# Reading a nanobody interface with tRNA-(Guanine-N1)-methyltransferase

The starting design is a nanobody that lays its CDR3 loop along a strand of its target, bacterial tRNA-(Guanine-N1)-methyltransferase.

Target sequence: MSMILKTGQVTYNLGPLARLPHGEGRTFQIGTHSIAVFRTRNDELYATQAACPHKGGPLADGLVGDGKVVCPLHSYKFQLATGASIGNTCAALETYPITLSPDGDILLSLDA

Starting nanobody: ELQLVESGGGLVQAGGSLTVSCAASGFTLSYFAMGWSRQAPGKERELVAGILRNGRTHYADTVKGRFTISRDNAKNTLYLQMNSLKPEDTAMYYCARLLVVNGNDEFGYAYWGQGTQVTVSG

Predicted structure:
């Protein structure tokens, strides 16, 4: 992977990928940001805002499959890669750059 | 337990061909993105070929047109066919189960094997 550090971005180490079970999402608090990180059963990794834009449902607790998350409150669906809502007028999710360190830790990039 | 065991490496003359294989156990390899990486002494590890769950393939520019990744789901085995080998292809070749990041063709390594040595002379 080729990375160019941009002025104003900060990279946060969220800990080992191994601690994030397959098929699950997990919420991380990073300063004022609440971030949901998802590891699918097929080893795909995504990061989004933690709260559903509709009514604040906890996306990390939602169903994950086929590159989508389903909010547990009102079953609103979103594409994990883009944040795009599916089948409604709900606002898209914010998504965040995420990768692995050489040591296998999850690295998340946020604007400073 | 989860294992990736590479085999088929060896010494080959420049211009020659070689197939390396990777036997997977403990998981069904077709449910994951899989790949081959290589590392020569003093060089960074390079992902040379990948195959996604849906069968779509990816190749590093340095090997495009010469290497072919494939899988045999009945044998739970991943292959790399290497043709038109060059001395700069000399490296330890590792089978890897890949992590797909952000839904793009960006990959991390979730698991990897011990490697098989490919040496290209001439």
């Amino acid at each position: 992977m080729s990375m160019i550090l941009k002025t104003g971005q900060v990279t946060y180490n969220l800990g080992p990928l191994a601690r994030l079970p397959h098929g699950e999402g997990r919420t991380f608090q990073i300063g004022t940001h609440s971030i949901a990180v998802f590891r699918t059963r097929n080893d795909e990794l995504y990061a989004t805002q933690a709260a559903c834009p509709h009514k604040g449902g906890p996306l990390a607790d939602g169903l994950v499959g086929d590159g989508k998350v389903v909010c547990p409150l009102h079953s609103y669906k979103f594409q994990l890669a883009t944040g795009a809502s599916i089948g409604n007028t709900c606002a898209a999710l914010e998504t965040y750059p995420i990768t692995l360190s050489p040591d296998g830790d999850i690295l998340l990039s946020l604007d400073a | 337990e989860l294992q990736l065991v590479e085999s088929g490496g060896g010494l080959v003359q420049a211009g020659g061909s070689l197939t390396v294989s990777c036997a997977a156990s403990g998981f069904t390899l077709s449910y994951f993105a899989m790949g081959w990486s290589r590392q020569a002494p003093g060089k960074e590890r390079e992902l040379v070929a990948g195959i996604l769950r849906n069968g779509r393939t990816h190749y590093a520019d340095t090997v495009k047109g010469r290497f072919t990744i494939s899988r045999d789901n009945a044998k739970n085995t991943l292959y790399l066919q290497m043709n038109s080998l060059k001395p700069e292809d000399t490296a330890m070749y590792y089978c890897a189960r890949l992590l797909v990041v952000n839904g793009n063709d960006e990959f991390g390594y979730a698991y990897w094997g011990q490697g098989t040595q490919v040496t290209v002379s001439g």

Numbering runs sequentially along each chain, without an antibody scheme. In CDR3, Val100 and Asn102 make backbone hydrogen bonds to the strand, Leu99 and Val101 meet mostly hydrophobic surface, and Arg97 forms a salt bridge with target Asp43. Tyr31 and Phe32 of CDR1 and Arg53 of CDR2 gather around target Asn42.

All structures and binding changes here are computed, with nothing measured at the bench. Each round modifies the reference, the best design so far, and is compared with it.

## Round 1

Binder Val100 hydrogen-bonds to the backbone of target Asp43 and Leu45 and rests against Glu44. What does V100D do?

Prediction: Binding is weaker, and the variant cannot be placed reliably. A carboxylate is probably unwelcome beside the acidic Asp43 and Glu44.

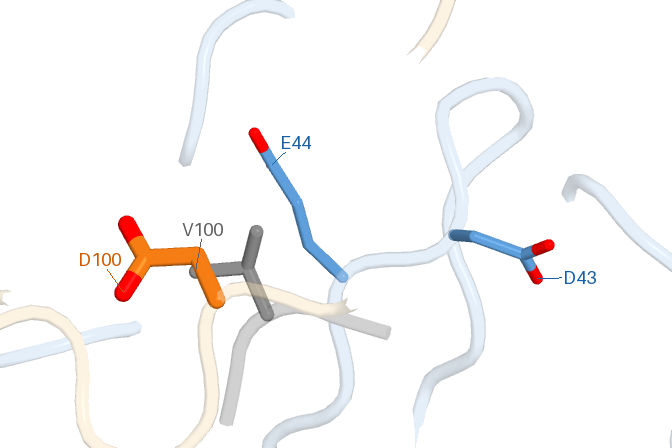
V100D laid onto the reference pose near target Asp43 and Glu44, with the old side chain gray, the new one orange and target residues blue. Each close-up shows one of several predicted models, with close polar atoms joined by dashes; the text goes by what most predictions agree on, which may be fewer bonds.

## Round 2

Binder Asn102 hydrogen-bonds to the backbone of target Leu45 and Ile98. What happens when N102G removes its side chain?

Prediction: Binding is essentially unchanged, and the reference stays. The Ile98 bond disappears while the Leu45 bond survives, suggesting that the side-chain bond is dispensable.

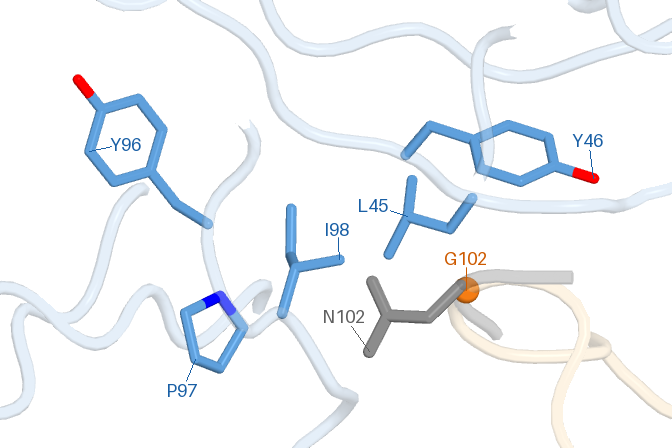
N102G with target Leu45, Tyr46 and Ile98.

## Round 3

In CDR1, Ser30 has no lasting target contact, whereas binder Val100 pairs with the target strand. How does S30G+V100I fare?

Prediction: Affinity is lower, with no dependable pose. Isoleucine may crowd the strand, or glycine may loosen CDR1, but their effects cannot be separated.

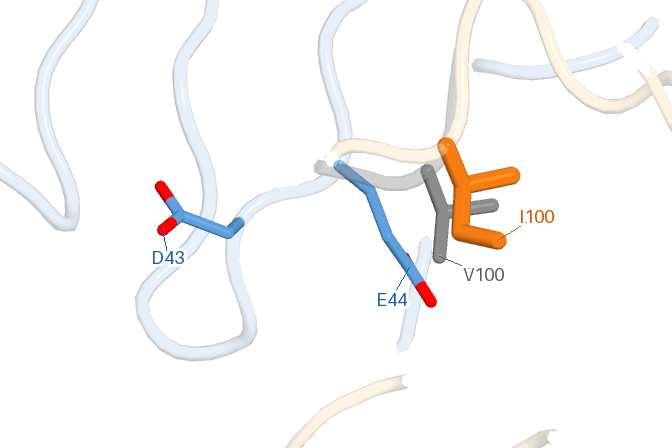
V100I beside target Asp43 and Glu44.

## Round 4

The ring of binder Phe32 lies against target Asn42 and Asp43. What follows from the branched side chain of F32I?

Prediction: The effect is negative, and the binding position becomes uncertain. A flat ring may cover this turn of the target better than isoleucine can.

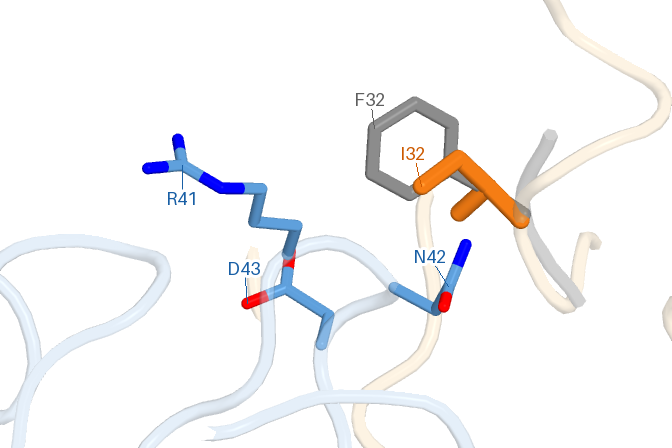
F32I near target Arg41, Asn42 and Asp43.

## Round 5

Binder Tyr31 makes a backbone hydrogen bond to target Asn42, while binder Arg53 touches Asn42 and forms a salt bridge with Glu44. What about Y31W+R53Q?

Prediction: Binding is reduced, and no clear pose emerges. Losing the salt bridge is a plausible cause, although the bulky tryptophan could also contribute.

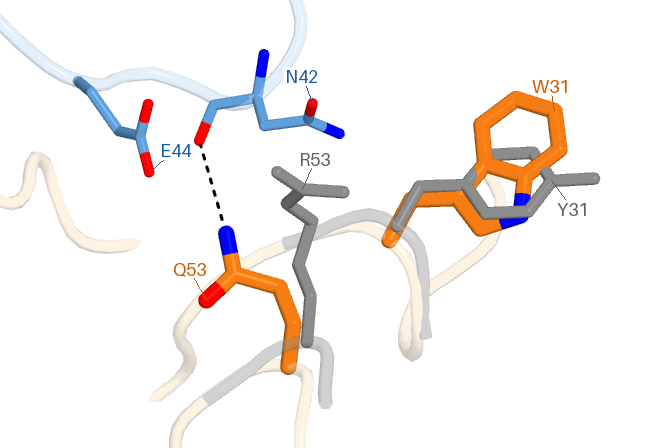
Y31W+R53Q with target Asn42 and Glu44.

## Round 6

Binder Leu99 nestles among target Leu17, Asp43, Leu45 and Leu100. Does moving its branch point with L99I matter?

Prediction: Binding is stronger, and this variant becomes the reference. Isoleucine touches the same residues, so the contacts alone do not explain the gain. Its beta branching may favor the extended backbone that strand pairing needs.

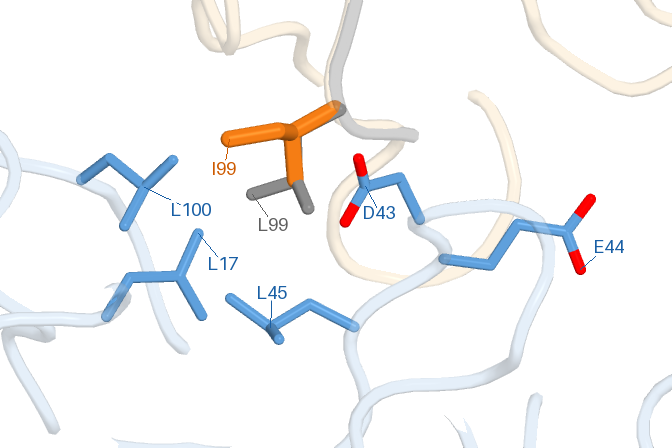
L99I among target Leu17, Asp43, Leu45 and Leu100.

## Round 7

Ala110 in CDR3 only grazes target Asp43. What comes of adding a hydroxyl with A110S?

Prediction: Affinity is about the same, so alanine stays. Serine hydrogen-bonds to Asp43, but may simply be replacing a bond that water would supply.

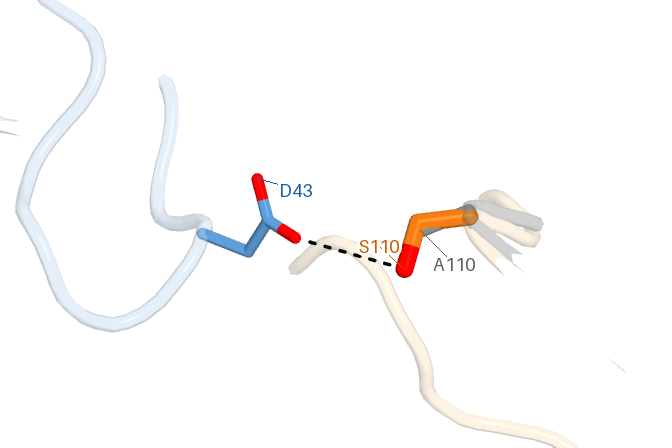
A110S next to target Asp43.

## Round 8

Binder Asn102 still bonds to target Leu45 and Ile98. How does the large ring of N102Y affect things?

Prediction: The effect is neutral, leaving the reference in place. Tyrosine keeps the Leu45 backbone bond and leans on target Glu44 and Tyr46, while binder Asn104 takes over the Ile98 bond. The two arrangements appear roughly equivalent.

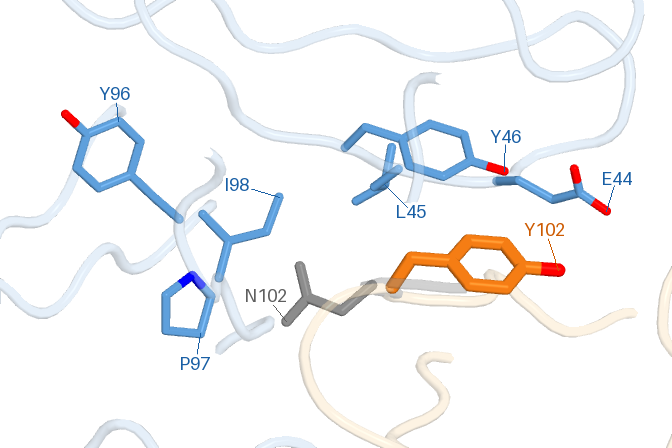
N102Y with target Glu44, Leu45, Tyr46 and Ile98.

## Round 9

Glu106 in CDR3 rests against target Thr99. What if E106I makes it hydrophobic?

Prediction: Binding is effectively unchanged, and glutamate is retained. Isoleucine hardly reaches Thr99, which suggests that this particular contact contributes little.

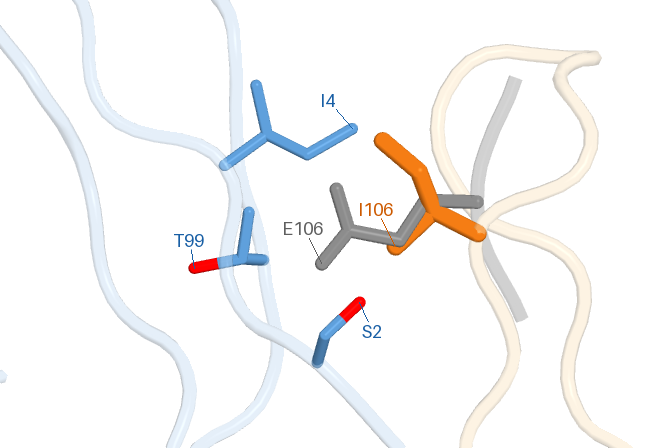
E106I near target Ser2, Ile4 and Thr99.

## Round 10

Gly108 in CDR3 just brushes target Leu100. What does the small side chain of G108S do?

Prediction: The variant is about as likely to bind as the reference and is not kept. Serine meets Leu100, and binder Asn102 gains contact with target Pro97, but this extra contact seems to be worth little.

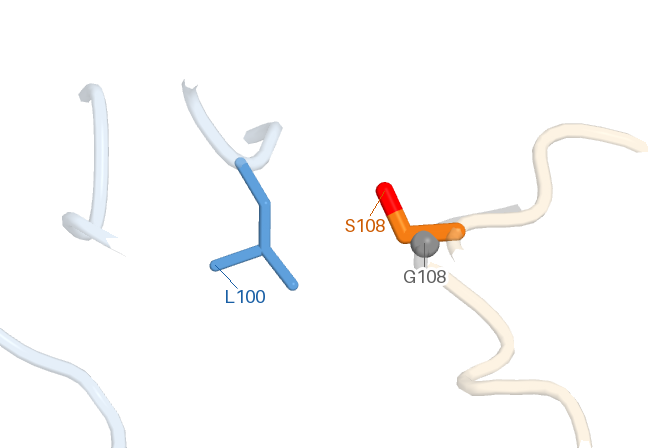
G108S beside target Leu100.

## Round 11

Binder Phe32 covers target Asn42 and Asp43, and Leu98 in CDR3 skims Asp43. What results from enlarging both with F32Y+L98W?

Prediction: Affinity is lower. Both positions keep their contacts and binder Asn102 again reaches target Pro97, so the contacts offer no explanation. Either larger side chain might disturb how the binder's loops fit together.

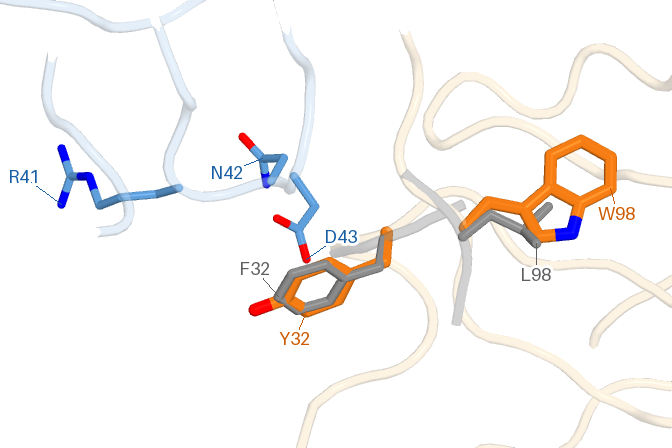
F32Y+L98W with target Arg41, Asn42 and Asp43.

## Round 12

Binder Tyr31 bonds to target Asn42 through its backbone, and Asn104 in CDR3 has no persistent target partner. How does Y31D+N104S compare?

Prediction: Binding is improved, and both substitutions enter the reference. Asp31 keeps the backbone bond, Ser104 still lacks a steady partner, and binder Asn102 now touches target Pro97. That contact also appeared in rounds 10 and 11 without a gain, so the cause is unclear, and neither substitution can be credited alone.

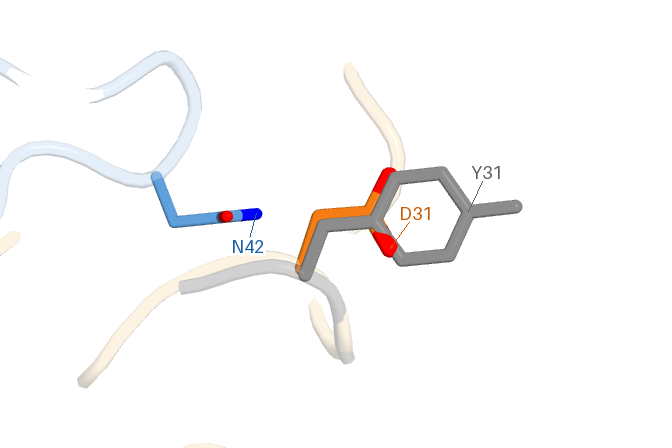
Y31D next to target Asn42.

## Round 13

Binder Asn102 now engages target Leu45, Pro97 and Ile98, while binder Gly108 lightly touches Leu100. What is the effect of N102F+G108K?

Prediction: Binding is much weaker. Phe102 keeps the Leu45 bond but trades Pro97 and Ile98 for target Tyr46 and Ala81. Lys108 lies against Leu100, and binder Val101 gains contact with Leu45 and Thr99. Since position 102 tolerated tyrosine earlier, suspicion falls on a charged lysine beside a hydrophobic residue, though this round does not isolate it.

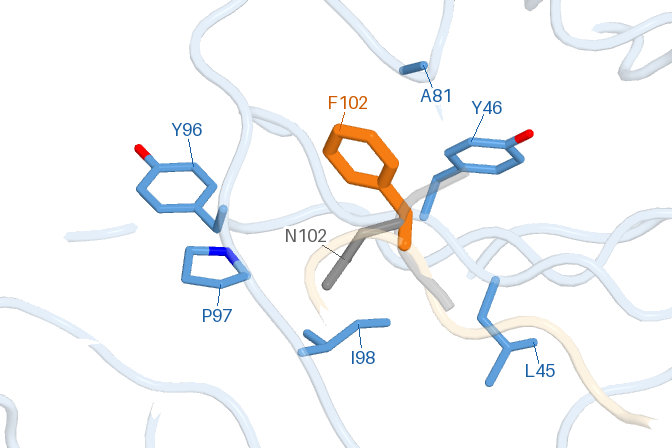
N102F among target Leu45, Tyr46, Ala81, Pro97 and Ile98.

## Round 14

Binder Ile99 sits against target Leu17, Asp43, Leu45 and Leu100, and binder Val100 pairs with the strand backbone. Where does I99K+V100Y lead?

Prediction: The effect is strongly negative, with no trustworthy pose. Lysine would bring charge into a leucine-rich patch, and tyrosine may be too large for close strand pairing. Either could be responsible.

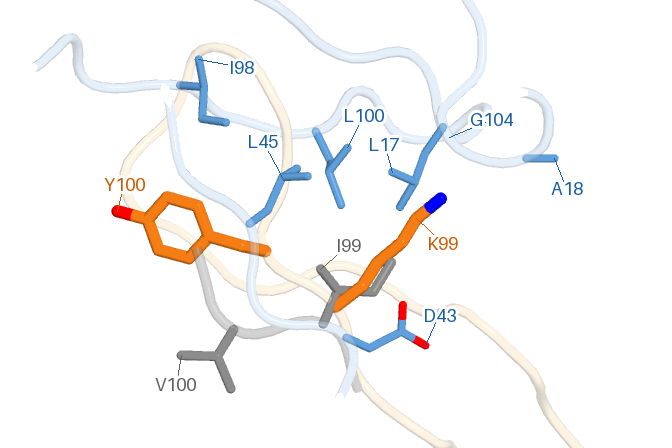
I99K+V100Y laid onto the reference pose near target Leu17, Asp43, Leu45 and Leu100.

## Round 15

In the reference, binder Val101 contacts target Ile98. What happens when V101L lengthens it?

Prediction: Affinity is higher, and the substitution is carried forward. Leucine contacts target Leu45 and Thr99 instead of Ile98. Its longer reach probably gives a closer fit between these target strands.

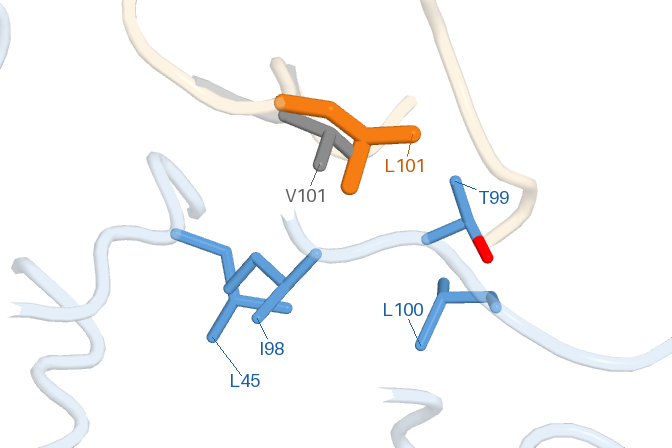
V101L with target Leu45, Ile98, Thr99 and Leu100.

## Round 16

Binder Phe32 still lies across target Asn42 and Asp43. How does F32L fare?

Prediction: The variant is less likely to bind, so phenylalanine remains. Leucine keeps the Asn42 contact but loses Asp43. Together with round 4, this suggests that the ring's shape matters beyond its hydrophobicity.

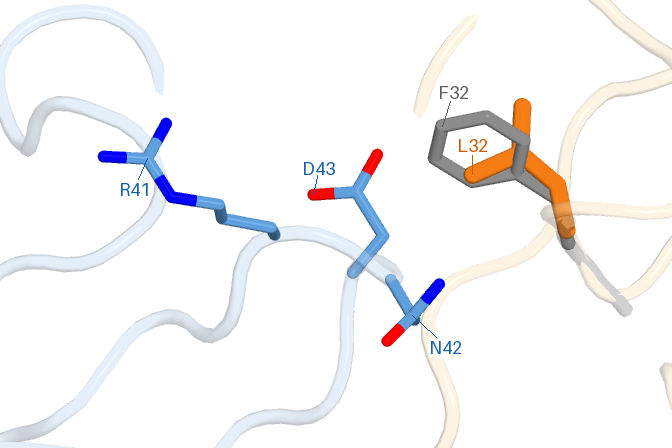
F32L near target Arg41, Asn42 and Asp43.

## The resulting design

The best design is the round 15 variant, carrying Y31D+L99I+V101L+N104S. Its predicted binding is much stronger than that of the start, and its interface is modelled with confidence.

Final nanobody: ELQLVESGGGLVQAGGSLTVSCAASGFTLSDFAMGWSRQAPGKERELVAGILRNGRTHYADTVKGRFTISRDNAKNTLYLQMNSLKPEDTAMYYCARLIVLNGSDEFGYAYWGQGTQVTVSG

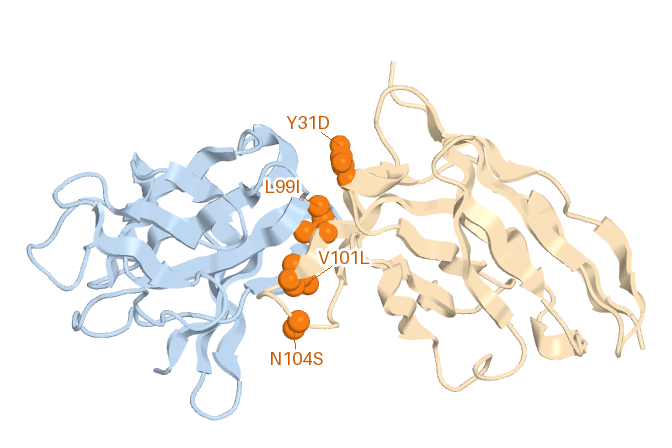
The whole final complex, with the target pale blue, the binder pale orange and side chains that differ from the start as orange spheres.

## What this target wants from a binder

The predictions favor a CDR3 that pairs its backbone with target Asp43 and Leu45 through binder positions 100 and 102, with aliphatic side chains alongside. Isoleucine does best at 99, against the target's leucine patch, and leucine at 101. Valine remains the choice at 100, while 102 accepts asparagine, glycine or tyrosine.

At the polar end of the site, the favored binder keeps Phe32 over target Asn42 and Asp43 and a backbone bond from position 31 to Asn42. Its Arg53 and Arg97 form salt bridges with target Glu44 and Asp43, respectively. Neither arginine is tested alone, and Arg97 also sits near the like charge of target Arg39.

The predictions argue against aspartate at binder position 100 and against isoleucine or leucine at 32. Less certainly, because the substitutions come in pairs, they discourage lysine at 99 or 108, extra bulk at 100 and the loss of Arg53. Modest contact changes at 106, 108 and 110 leave predicted binding about where it was.